# Substitutions in an antibody Fv against a cupin protein

The target is a quercetin dioxygenase-like cupin family protein from Nonomuraea: MTEHGDIQMLQVDEVEAVEVATGIVRRGLPVTEWARGWMYDFAPGAEWPEVDVHEGEERYYVVSGEFIDNGRRLGPGSYVVFAPGSAHRPRTETGARMLGISILPR

The starting Fv, with heavy (HC) and light (LC) chains each numbered sequentially: VH: QVQLVQSGAEVKKPGASVKVSCKAFGYKISAYDMHWVRQAPGQGLEWVGWILHIGNLTKYAQKFQGRVTMTRDTSISTAYMELSRLRSDDTAVYYCARNNYLKHSDWLDVWGQGTMVTVSS VL: DIQMTQSPSSVSASVGDRVTIACRASQDIYRFLNWYQQRPGKAPQLLIYAASKLQSGVPSRFSGSGSGTDFTLTINSLQPEDFATYYCQQSLGMPFTFGGGTKLEIK

The two are predicted to dock like this:
């Protein structure tokens, strides 16, 4: 990471992964007063352990593989925006990776 | 099991510096951010600062800016807080606390036992 | 900075009582509110995160509710080990800020 004022840089794959549920690992990305980023990797067959209700706006971009979420199949390049109060329970059959952005309320 | 073990109590004179250590067991400190929180005798909890789990990005409460430095050494699973130019109102128990998180939510799920720092003339 | 105001500052109660503790934020913090218990001479321990989610190992007699600016910690059927000081803490942004604490004392 770089620490020169307002710029933070990193390689996502160098960030330590943390298992947050069976078959799901998370890489926490830099936080600002406006947003937090995260990278999730789902192993084949993984499913979020319960319905995930969003406290704030969330977005994700499918980097690789395919997610099944709210009745839709979402392949690479899919971009999804979740308003506060929205809910989903994403899963994958084949494995998938998403880049997520959690927008902090102001 | 996850545990944070802090260095022992310190007695310092005004103007000195103190460096408190916080050793992590049962998890990798490169996976979670760390906070430092202090509590003066008989008082509430006061946030001192935070260090990002990777790299050197830090944020400190305004009253400590310029006097506190937070670091870590991942090779020995240890976080540090150094407070300089100590004065009597820095007398407090200093806690390290692990930042667990999910999406927007952050919480301090594991705390060290605390390190008493006494500053007396 | 987001100011957190707890009330009351102290409560006297008996074993078996139901106690509620209030926490108010100076701005909308959505559900980004945590509760900690601190027994005398000990480090704080997490009870509730994200306003209402119980930390693993915390007895079900503890519950949290609220969103926005007003939050409540409820302890049903107080036990002797519940006599401690309780702190709320907002996690919307840094600096993380704590309420002034509520000391729960035996009547």
């Amino acid at each position: 990471m770089t620490e020169h004022g307002d710029i933070q840089m990193l390689q996502v794959d160098e960030v330590e992964a943390v298992e947050v549920a069976t078959g799901i690992v998370r890489r926490g990305l830099p936080v600002t007063e406006w947003a937090r980023g995260w990278m999730y990797d789902f192993a084949p067959g993984a499913e979020w352990p319960e319905v995930d209700v969003h406290e704030g706006e969330e977005r994700y971009y499918v980097v690789s593989g395919e997610f099944i979420d709210n009745g839709r199949r979402l392949g690479p390049g899919s971009y999804v925006v979740f308003a506060p109060g929205s809910a989903h329970r994403p899963r994958t059959e084949t494995g998938a990776r998403m880049l997520g952005i959690s927008i902090l309320p102001r | 099991q996850v545990q944070l073990v802090q260095s022992g109590a310190e007695v310092k004179k005004p103007g000195a510096s103190v460096k408190v250590s916080c050793k992590a067991f049962g998890y990798k400190i490169s996976a979670y951010d760390m906070h430092w929180v202090r509590q003066a005798p008989g008082q509430g909890l006061e946030w001192v600062g935070w260090i990002l789990h990777i790299g050197n990005l830090t944020k400190y409460a305004q009253k400590f800016q310029g006097r506190v430095t937070m670091t870590r050494d991942t090779s020995i699973s240890t976080a540090y807080m150094e407070l300089s130019r100590l004065r009597s109102d820095d007398t407090a128990v200093y806690y390290c606390a692990r930042n667990n998180y999910l999406k927007h939510s952050d919480w301090l799920d594991v705390w060290g036992q605390g390190t008493m720092v006494t500053v007396s003339s | 900075d987001i100011q957190m105001t707890q009330s009351p500052s102290s409560v006297s109660a008996s074993v078996g009582d139901r106690v509620t503790i209030a926490c108010r934020a100076s701005q909308d913090i959505y559900r980004f509110l945590n509760w900690y218990q601190q027994r005398p001479g000990k480090a704080p321990q997490l009870l509730i995160y994200a306003a209402s989610k119980l930390q693993s190992g915390v007895p079900s007699r503890f519950s949290g509710s609220g969103s926005g600016t007003d939050f409540t910690l409820t302890i049903n059927s107080l036990q002797p080990e519940d006599f401690a000081t309780y702190y709320c803490q907002q996690s919307l942004g840094m600096p993380f800020t704590f309420g002034g604490g509520t000391k729960l004392e035996i009547k």

Every structure and binding effect described here is a computational prediction, not a measurement.

## 1. HC Gly55Ile

What does HC Gly55Ile do in CDR-H2?

It reduces predicted binding. The glycine has no steady target contact, and the variant cannot be placed reliably on the target. The loop may need glycine's flexibility or small size.

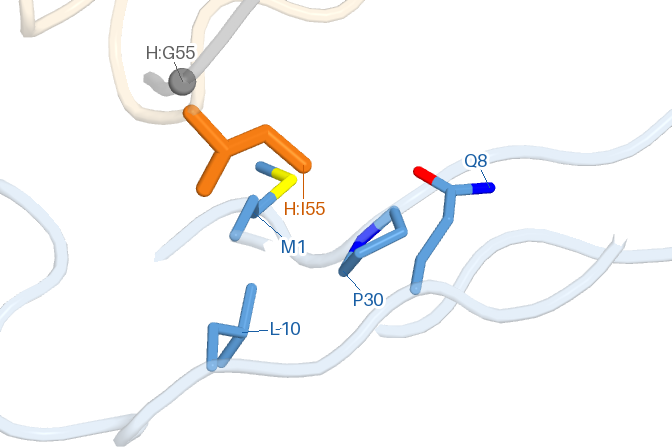
HC Gly55Ile laid onto the parent's pose, with the old residue gray, the new one orange, and target Met1, Gln8, Leu10 and Pro30 blue. Here and below, any dashes link polar atoms that lie close in one sampled model; the text counts only contacts that most of the models share.

## 2. HC Tyr32Leu

How does HC Tyr32Leu fare in CDR-H1?

The modelled interaction gets weaker. The tyrosine rests against target Val18, while the leucine variant has no dependable pose. Leucine is hydrophobic too, so the ring's shape or reach may matter.

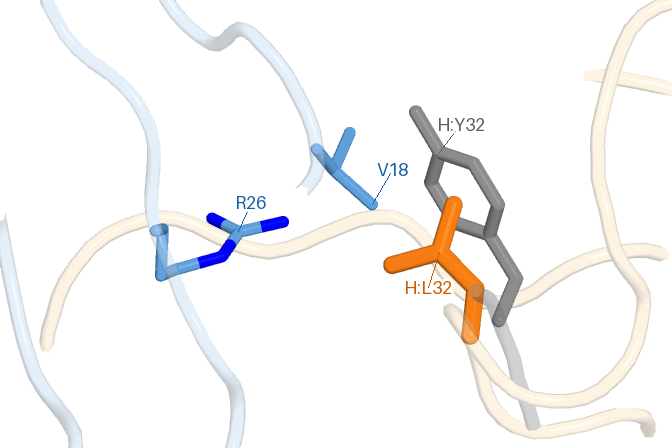
HC Tyr32Leu with target Val18 and Arg26.

## 3. HC Asp33Gly, HC Lys103Gly, LC Gly93Leu

What follows from combining HC Asp33Gly (CDR-H1), HC Lys103Gly (CDR-H3) and LC Gly93Leu (CDR-L3)?

The result is a predicted loss. Of the original residues, only HC Lys103 steadily engages the target, lying against Trp38 and Trp48 and forming salt bridges with Asp52 and Glu58. Losing that side chain is a plausible cause, but the substitutions come together and the new pose is uncertain.

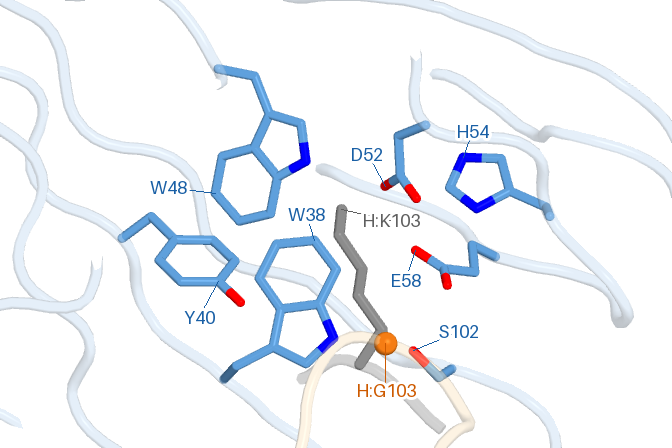
HC Lys103Gly with target Trp38, Trp48, Asp52 and Glu58.

## 4. HC Ala31Trp, HC Ile54Val, HC Tyr101Ala

What about HC Ala31Trp, HC Ile54Val and HC Tyr101Ala, one in each heavy-chain CDR?

The set is predicted to be harmful. In the parent, HC Ala31 touches target Glu16 and HC Ile54 touches target Val15. HC Tyr101 lies against target Arg26 and Arg36 and hydrogen-bonds to Arg26 and the Gly28 backbone. With the new arrangement unresolved, crowding at position 31 cannot be told from lost packing elsewhere.

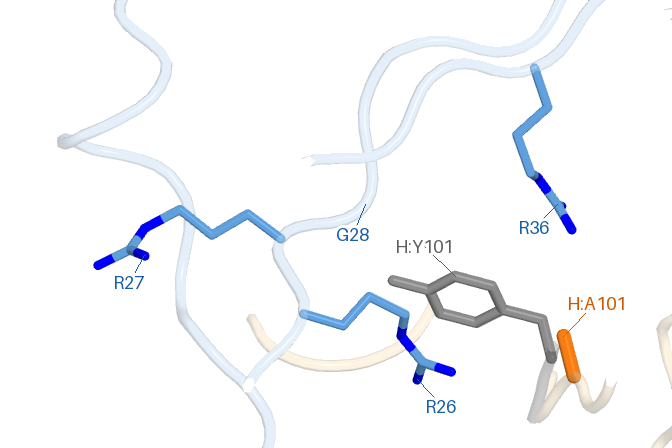
HC Tyr101Ala laid onto the parent's pose, with target Arg26, Gly28 and Arg36.

## 5. HC Thr58Tyr, HC Lys59Asn, LC Tyr30Val

How do HC Thr58Tyr and HC Lys59Asn in CDR-H2 fare alongside LC Tyr30Val in CDR-L1?

Predicted binding is reduced. HC Thr58 has no lasting contact, HC Lys59 only grazes target Glu33, and LC Tyr30 sits against target Pro105. Aromatic rings pair well with proline, so valine may fit less well, though the variant's uncertain placement leaves the cause open.

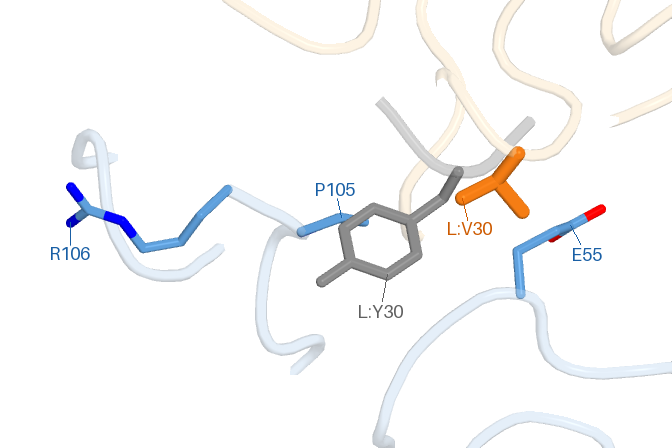
LC Tyr30Val with target Glu55, Pro105 and Arg106.

## 6. HC Gly55Val, HC Lys103Val, HC His104Leu

What if HC Gly55Val, HC Lys103Val and HC His104Leu make CDR-H2 and CDR-H3 more hydrophobic?

This is predicted to be deleterious, and no clear pose emerges. Valine cannot reproduce the lysine's salt bridges, and leucine's side chain cannot hydrogen-bond where the histidine meets target Glu58 and the backbone of Glu57 and Ile103. Either could contribute, as could replacing the glycine.

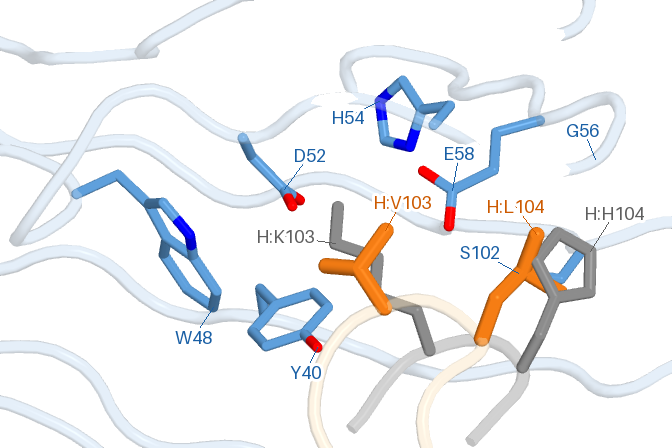
HC Lys103Val and HC His104Leu with target Trp48, Asp52, Gly56, Glu58 and Ser102.

## 7. HC Ser30Tyr

What comes of enlarging a CDR-H1 residue with HC Ser30Tyr?

It brings a predicted loss. The serine only brushes target Glu16. A ring may be too bulky here, but without a trustworthy pose the contacts offer no explanation.

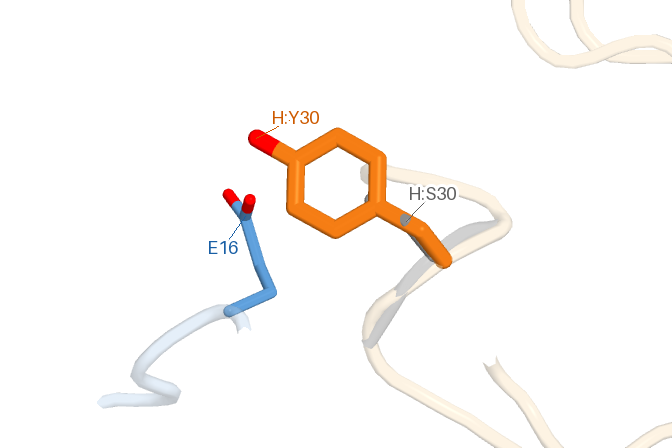
HC Ser30Tyr laid onto the parent's pose, with target Glu16.

## 8. HC Lys103Asp

What happens when HC Lys103Asp reverses a charge in CDR-H3?

The modelled interaction gets weaker. The new contacts are uncertain, but aspartate would probably be repelled by target Asp52 and Glu58, the lysine's partners. It also lacks the long carbon chain that lies against target Trp38 and Trp48.

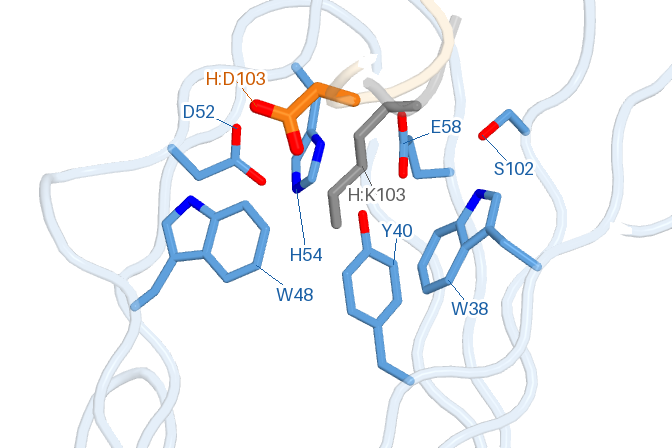
HC Lys103Asp laid onto the parent's pose, with target Trp38, Trp48, Asp52 and Glu58.

## 9. HC Tyr101His

How does a smaller ring, HC Tyr101His, fare in CDR-H3?

Predicted binding is reduced, and the variant settles into no definite pose. Histidine may be too small to cover target Arg26 and Arg36 while reaching the Gly28 backbone as tyrosine does.

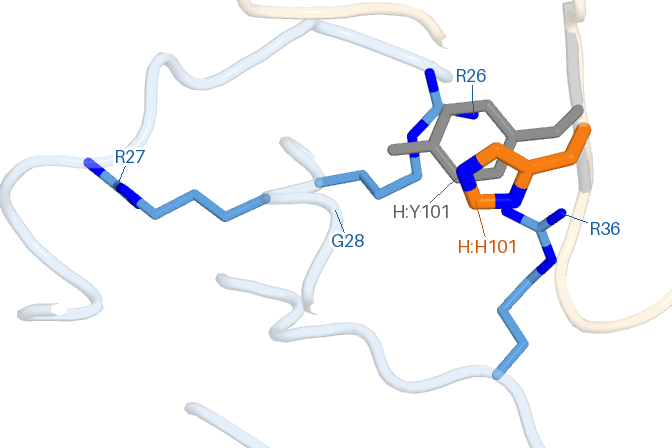
HC Tyr101His with target Arg26, Gly28 and Arg36.

## 10. HC Tyr101Asp

What about an acid at the same position, HC Tyr101Asp?

It is predicted to be harmful, so the starting design remains the parent. Aspartate might seem a match for target Arg26 and Arg36, yet no reliable pose results. The ring's broad surface may matter more than opposite charge.

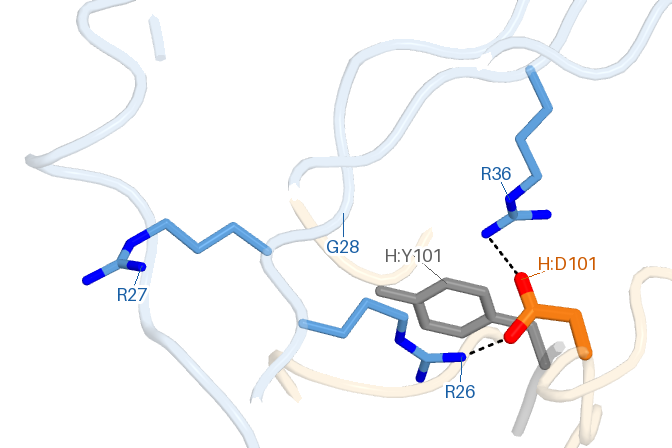
HC Tyr101Asp with target Arg26, Arg27, Gly28 and Arg36.

## 11. HC Ser105Arg

What does HC Ser105Arg do in CDR-H3?

It gives a predicted gain and becomes the parent. The serine scarcely reaches target Arg36, whereas arginine forms salt bridges with target Asp52 and Glu55 and hydrogen-bonds to the Val53 backbone. A long, positive side chain appears to suit this acidic patch.

Elsewhere, HC Trp50 meets target Val31, HC Ile54 shifts from target Val15 to Pro30, and LC Arg31 loses its packing and salt bridge with target Glu55.

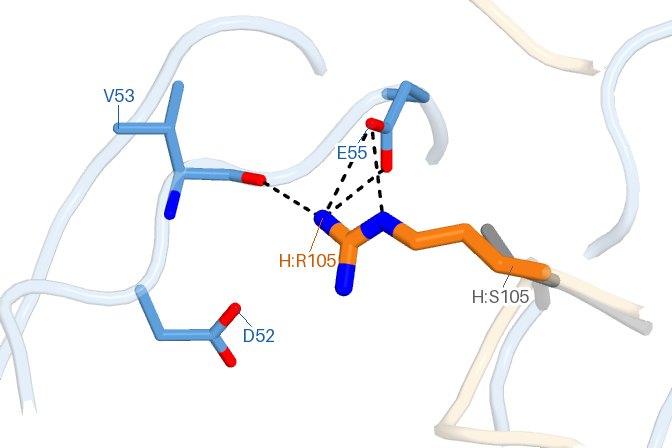
HC Ser105Arg with target Asp52, Val53 and Glu55.

## 12. HC Tyr101Asp

How does HC Tyr101Asp fare with HC Arg105 in place?

The predicted loss is large. In this parent the tyrosine still lies along target Arg26 and Arg36 and hydrogen-bonds to Arg26, while the aspartate variant cannot be positioned with confidence. HC Arg105 apparently cannot make up for the missing ring.

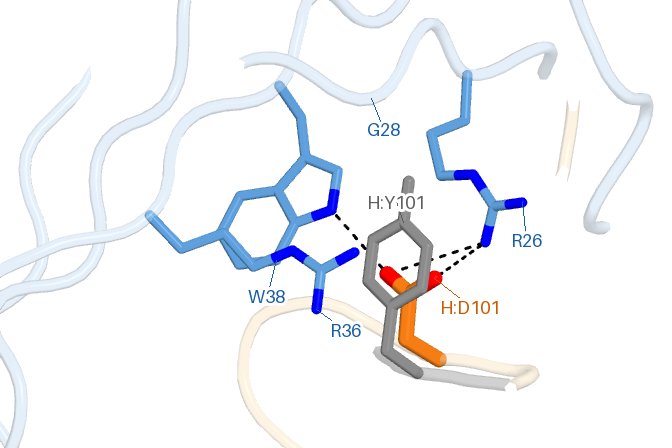
HC Tyr101Asp with target Arg26, Gly28, Arg36 and Trp38.

## 13. HC Leu52Met

What is the effect of HC Leu52Met in CDR-H2?

Predicted binding is improved, and the substitution is carried forward. Leucine contacts target Pro30, and methionine extends that contact to Val31. Nearby, HC Ile54 gains contact with target Leu29. The longer, unbranched side chain probably follows this hydrophobic stretch more closely.

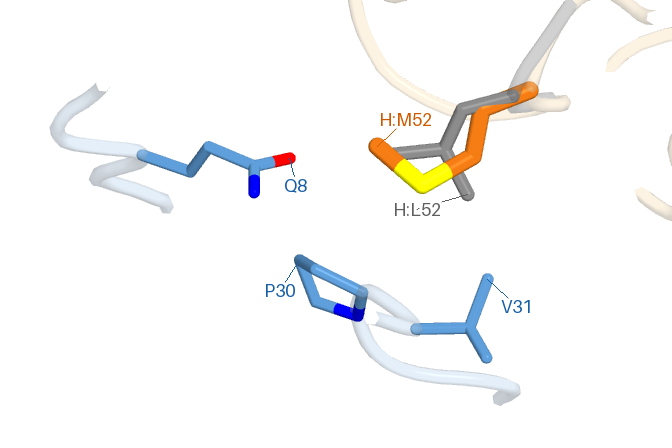
HC Leu52Met with target Gln8, Pro30 and Val31.

## 14. HC Tyr101Asp

What does HC Tyr101Asp do in a parent carrying both HC Met52 and HC Arg105?

It is predicted to be deleterious. This time the contacts can be read: aspartate keeps the backbone hydrogen bond to target Arg26 and forms a salt bridge with it. It gives up the tyrosine's packing against target Arg26, Gly28 and Arg36, along with the hydrogen bond to the Gly28 backbone. The charge pair seems not to repay those losses.

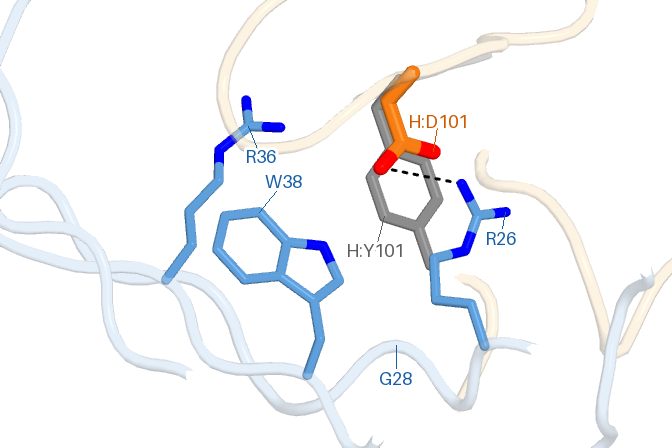
HC Tyr101Asp beside target Arg26, Gly28, Arg36 and Trp38.

## 15. HC Lys28Arg, HC Tyr101Glu, HC Arg105His

What happens when HC Lys28Arg in CDR-H1 joins HC Tyr101Glu and HC Arg105His in CDR-H3?

The modelled interaction gets much weaker. HC Arg28 preserves the lysine's salt bridge with target Glu16. HC Glu101 forms salt bridges with target Arg26 and Arg36 and a hydrogen bond to Trp38, but no longer packs against Gly28 or Arg36. HC His105 offers only a hydrogen bond to target Glu55, and HC Ile54 loses target Leu29.

Losing both the ring at 101 and the salt bridges at 105 probably explains the drop, though their shares cannot be separated.

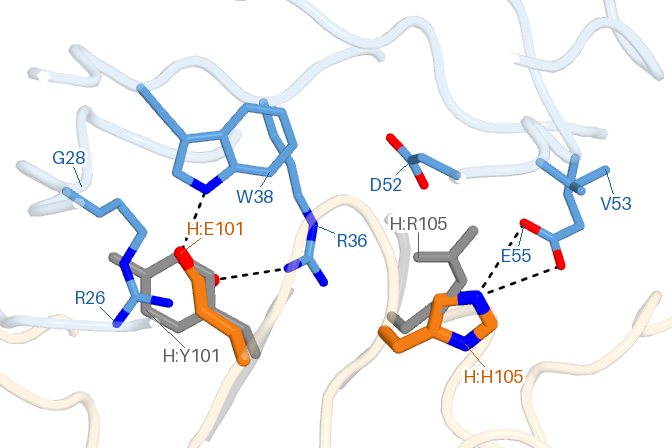
HC Tyr101Glu and HC Arg105His with target Arg26, Arg36, Trp38, Asp52 and Glu55.

## 16. HC Asn100Thr

What comes of HC Asn100Thr in CDR-H3?

Predicted binding is reduced. Both residues only skim target Arg26, so direct contacts do not explain it. HC Lys103 gains contact with target Tyr40, but HC Tyr101 loses its hydrogen bond to the target Gly28 backbone, suggesting an unfavorable shift in the loop.

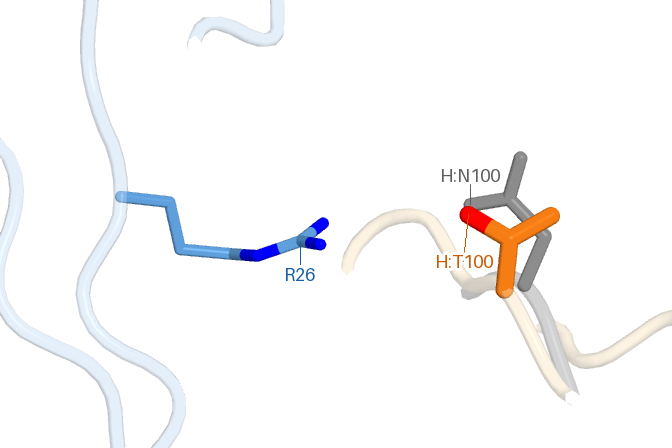
HC Asn100Thr with target Arg26.

## 17. HC Leu57Asn, HC Tyr101Trp, HC His104Glu

How does HC Leu57Asn in CDR-H2 fare with HC Tyr101Trp and HC His104Glu in CDR-H3?

The combination is predicted to be beneficial and becomes the parent. HC Asn57 hydrogen-bonds to target Gln8, which leucine hardly reaches. HC Trp101 keeps the backbone hydrogen bond to target Arg26 but not the tyrosine's other hydrogen bonds, and it covers target Trp38 as well as Arg26, Gly28 and Arg36.

HC Glu104 trades the histidine's contacts with target Gly56, Ser102 and the Ile103 backbone for a hydrogen bond to the Glu55 backbone. HC Arg105 loses its salt bridge with target Glu55. Broader aromatic packing may help, but no single substitution can take the credit.

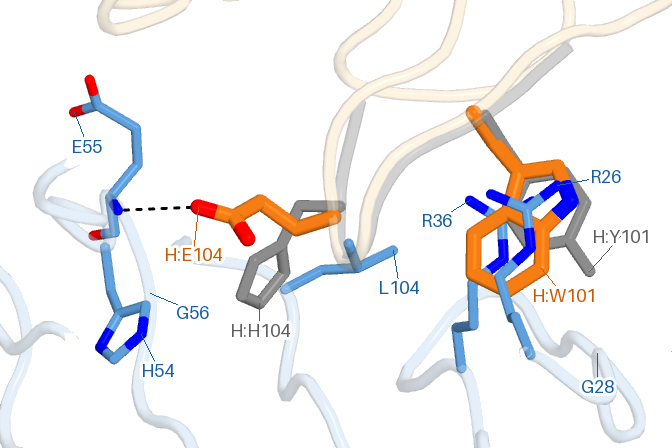
HC Tyr101Trp and HC His104Glu with target Arg26, Gly28, Arg36, Glu55 and Gly56.

## 18. HC Leu102Val

What does shortening a CDR-H3 side chain with HC Leu102Val do?

It is predicted to be about neutral, and the parent keeps its leucine. Both side chains rest against target Trp48, which suggests that either supplies enough hydrophobic surface.

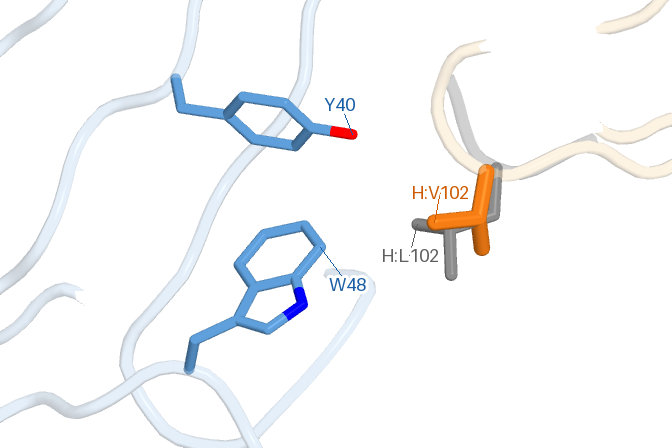
HC Leu102Val with target Tyr40 and Trp48.

## The resulting design

The best design is variant 17, carrying HC Leu52Met, Leu57Asn, Tyr101Trp, His104Glu and Ser105Arg with an unchanged LC. Its predicted binding is greatly improved over the start, and its interface is modelled with confidence.

Its sequence: VH: QVQLVQSGAEVKKPGASVKVSCKAFGYKISAYDMHWVRQAPGQGLEWVGWIMHIGNNTKYAQKFQGRVTMTRDTSISTAYMELSRLRSDDTAVYYCARNNWLKERDWLDVWGQGTMVTVSS VL: DIQMTQSPSSVSASVGDRVTIACRASQDIYRFLNWYQQRPGKAPQLLIYAASKLQSGVPSRFSGSGSGTDFTLTINSLQPEDFATYYCQQSLGMPFTFGGGTKLEIK

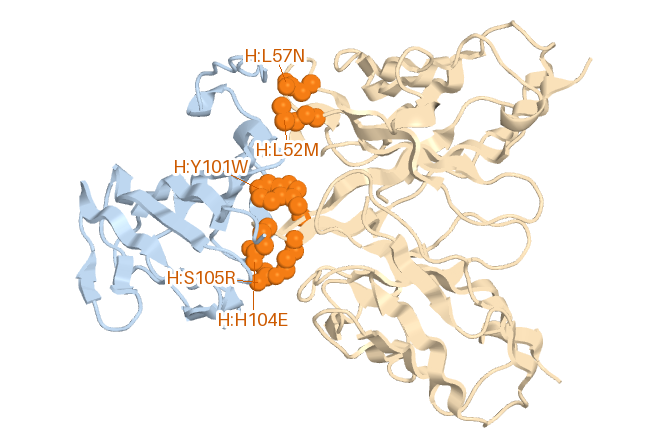
The whole final complex, with the target pale blue, the binder pale orange and side chains that differ from the start as orange spheres.

## What does this target want from a binder?

The predictions favor an interface centered on CDR-H3. They favor a large aromatic at HC 101, tyrosine or tryptophan, against target Arg26, Gly28 and Arg36. Long, positive side chains suit HC 103 and 105: Lys103 lies against target Trp38 and Trp48 and pairs with Asp52 and Glu58, while Arg105 also pairs with Asp52. HC 102 accepts leucine or valine, and HC Asp106, never varied, pairs with target Arg36.

Around this core, the models favor hydrophobic contact from HC Met52 and Ile54 along target Leu29 to Val31, and tyrosine at HC 32 against target Val18. The best design also has HC Asn57 bonded to target Gln8 and LC Tyr30, Phe32 and Leu92 around target Pro105. HC Lys28, LC Arg31 and LC Lys53 pair with target Glu16, Glu55 and Glu50, respectively, although their individual worth is untested.

The predictions argue against isoleucine at HC 55, tyrosine at HC 30 and threonine at HC 100, even though the residues they replace make little or no target contact in their parents. They also disfavor reversing the charge at HC 103 and, most consistently, putting a smaller or acidic residue at HC 101, even when it gains a salt bridge.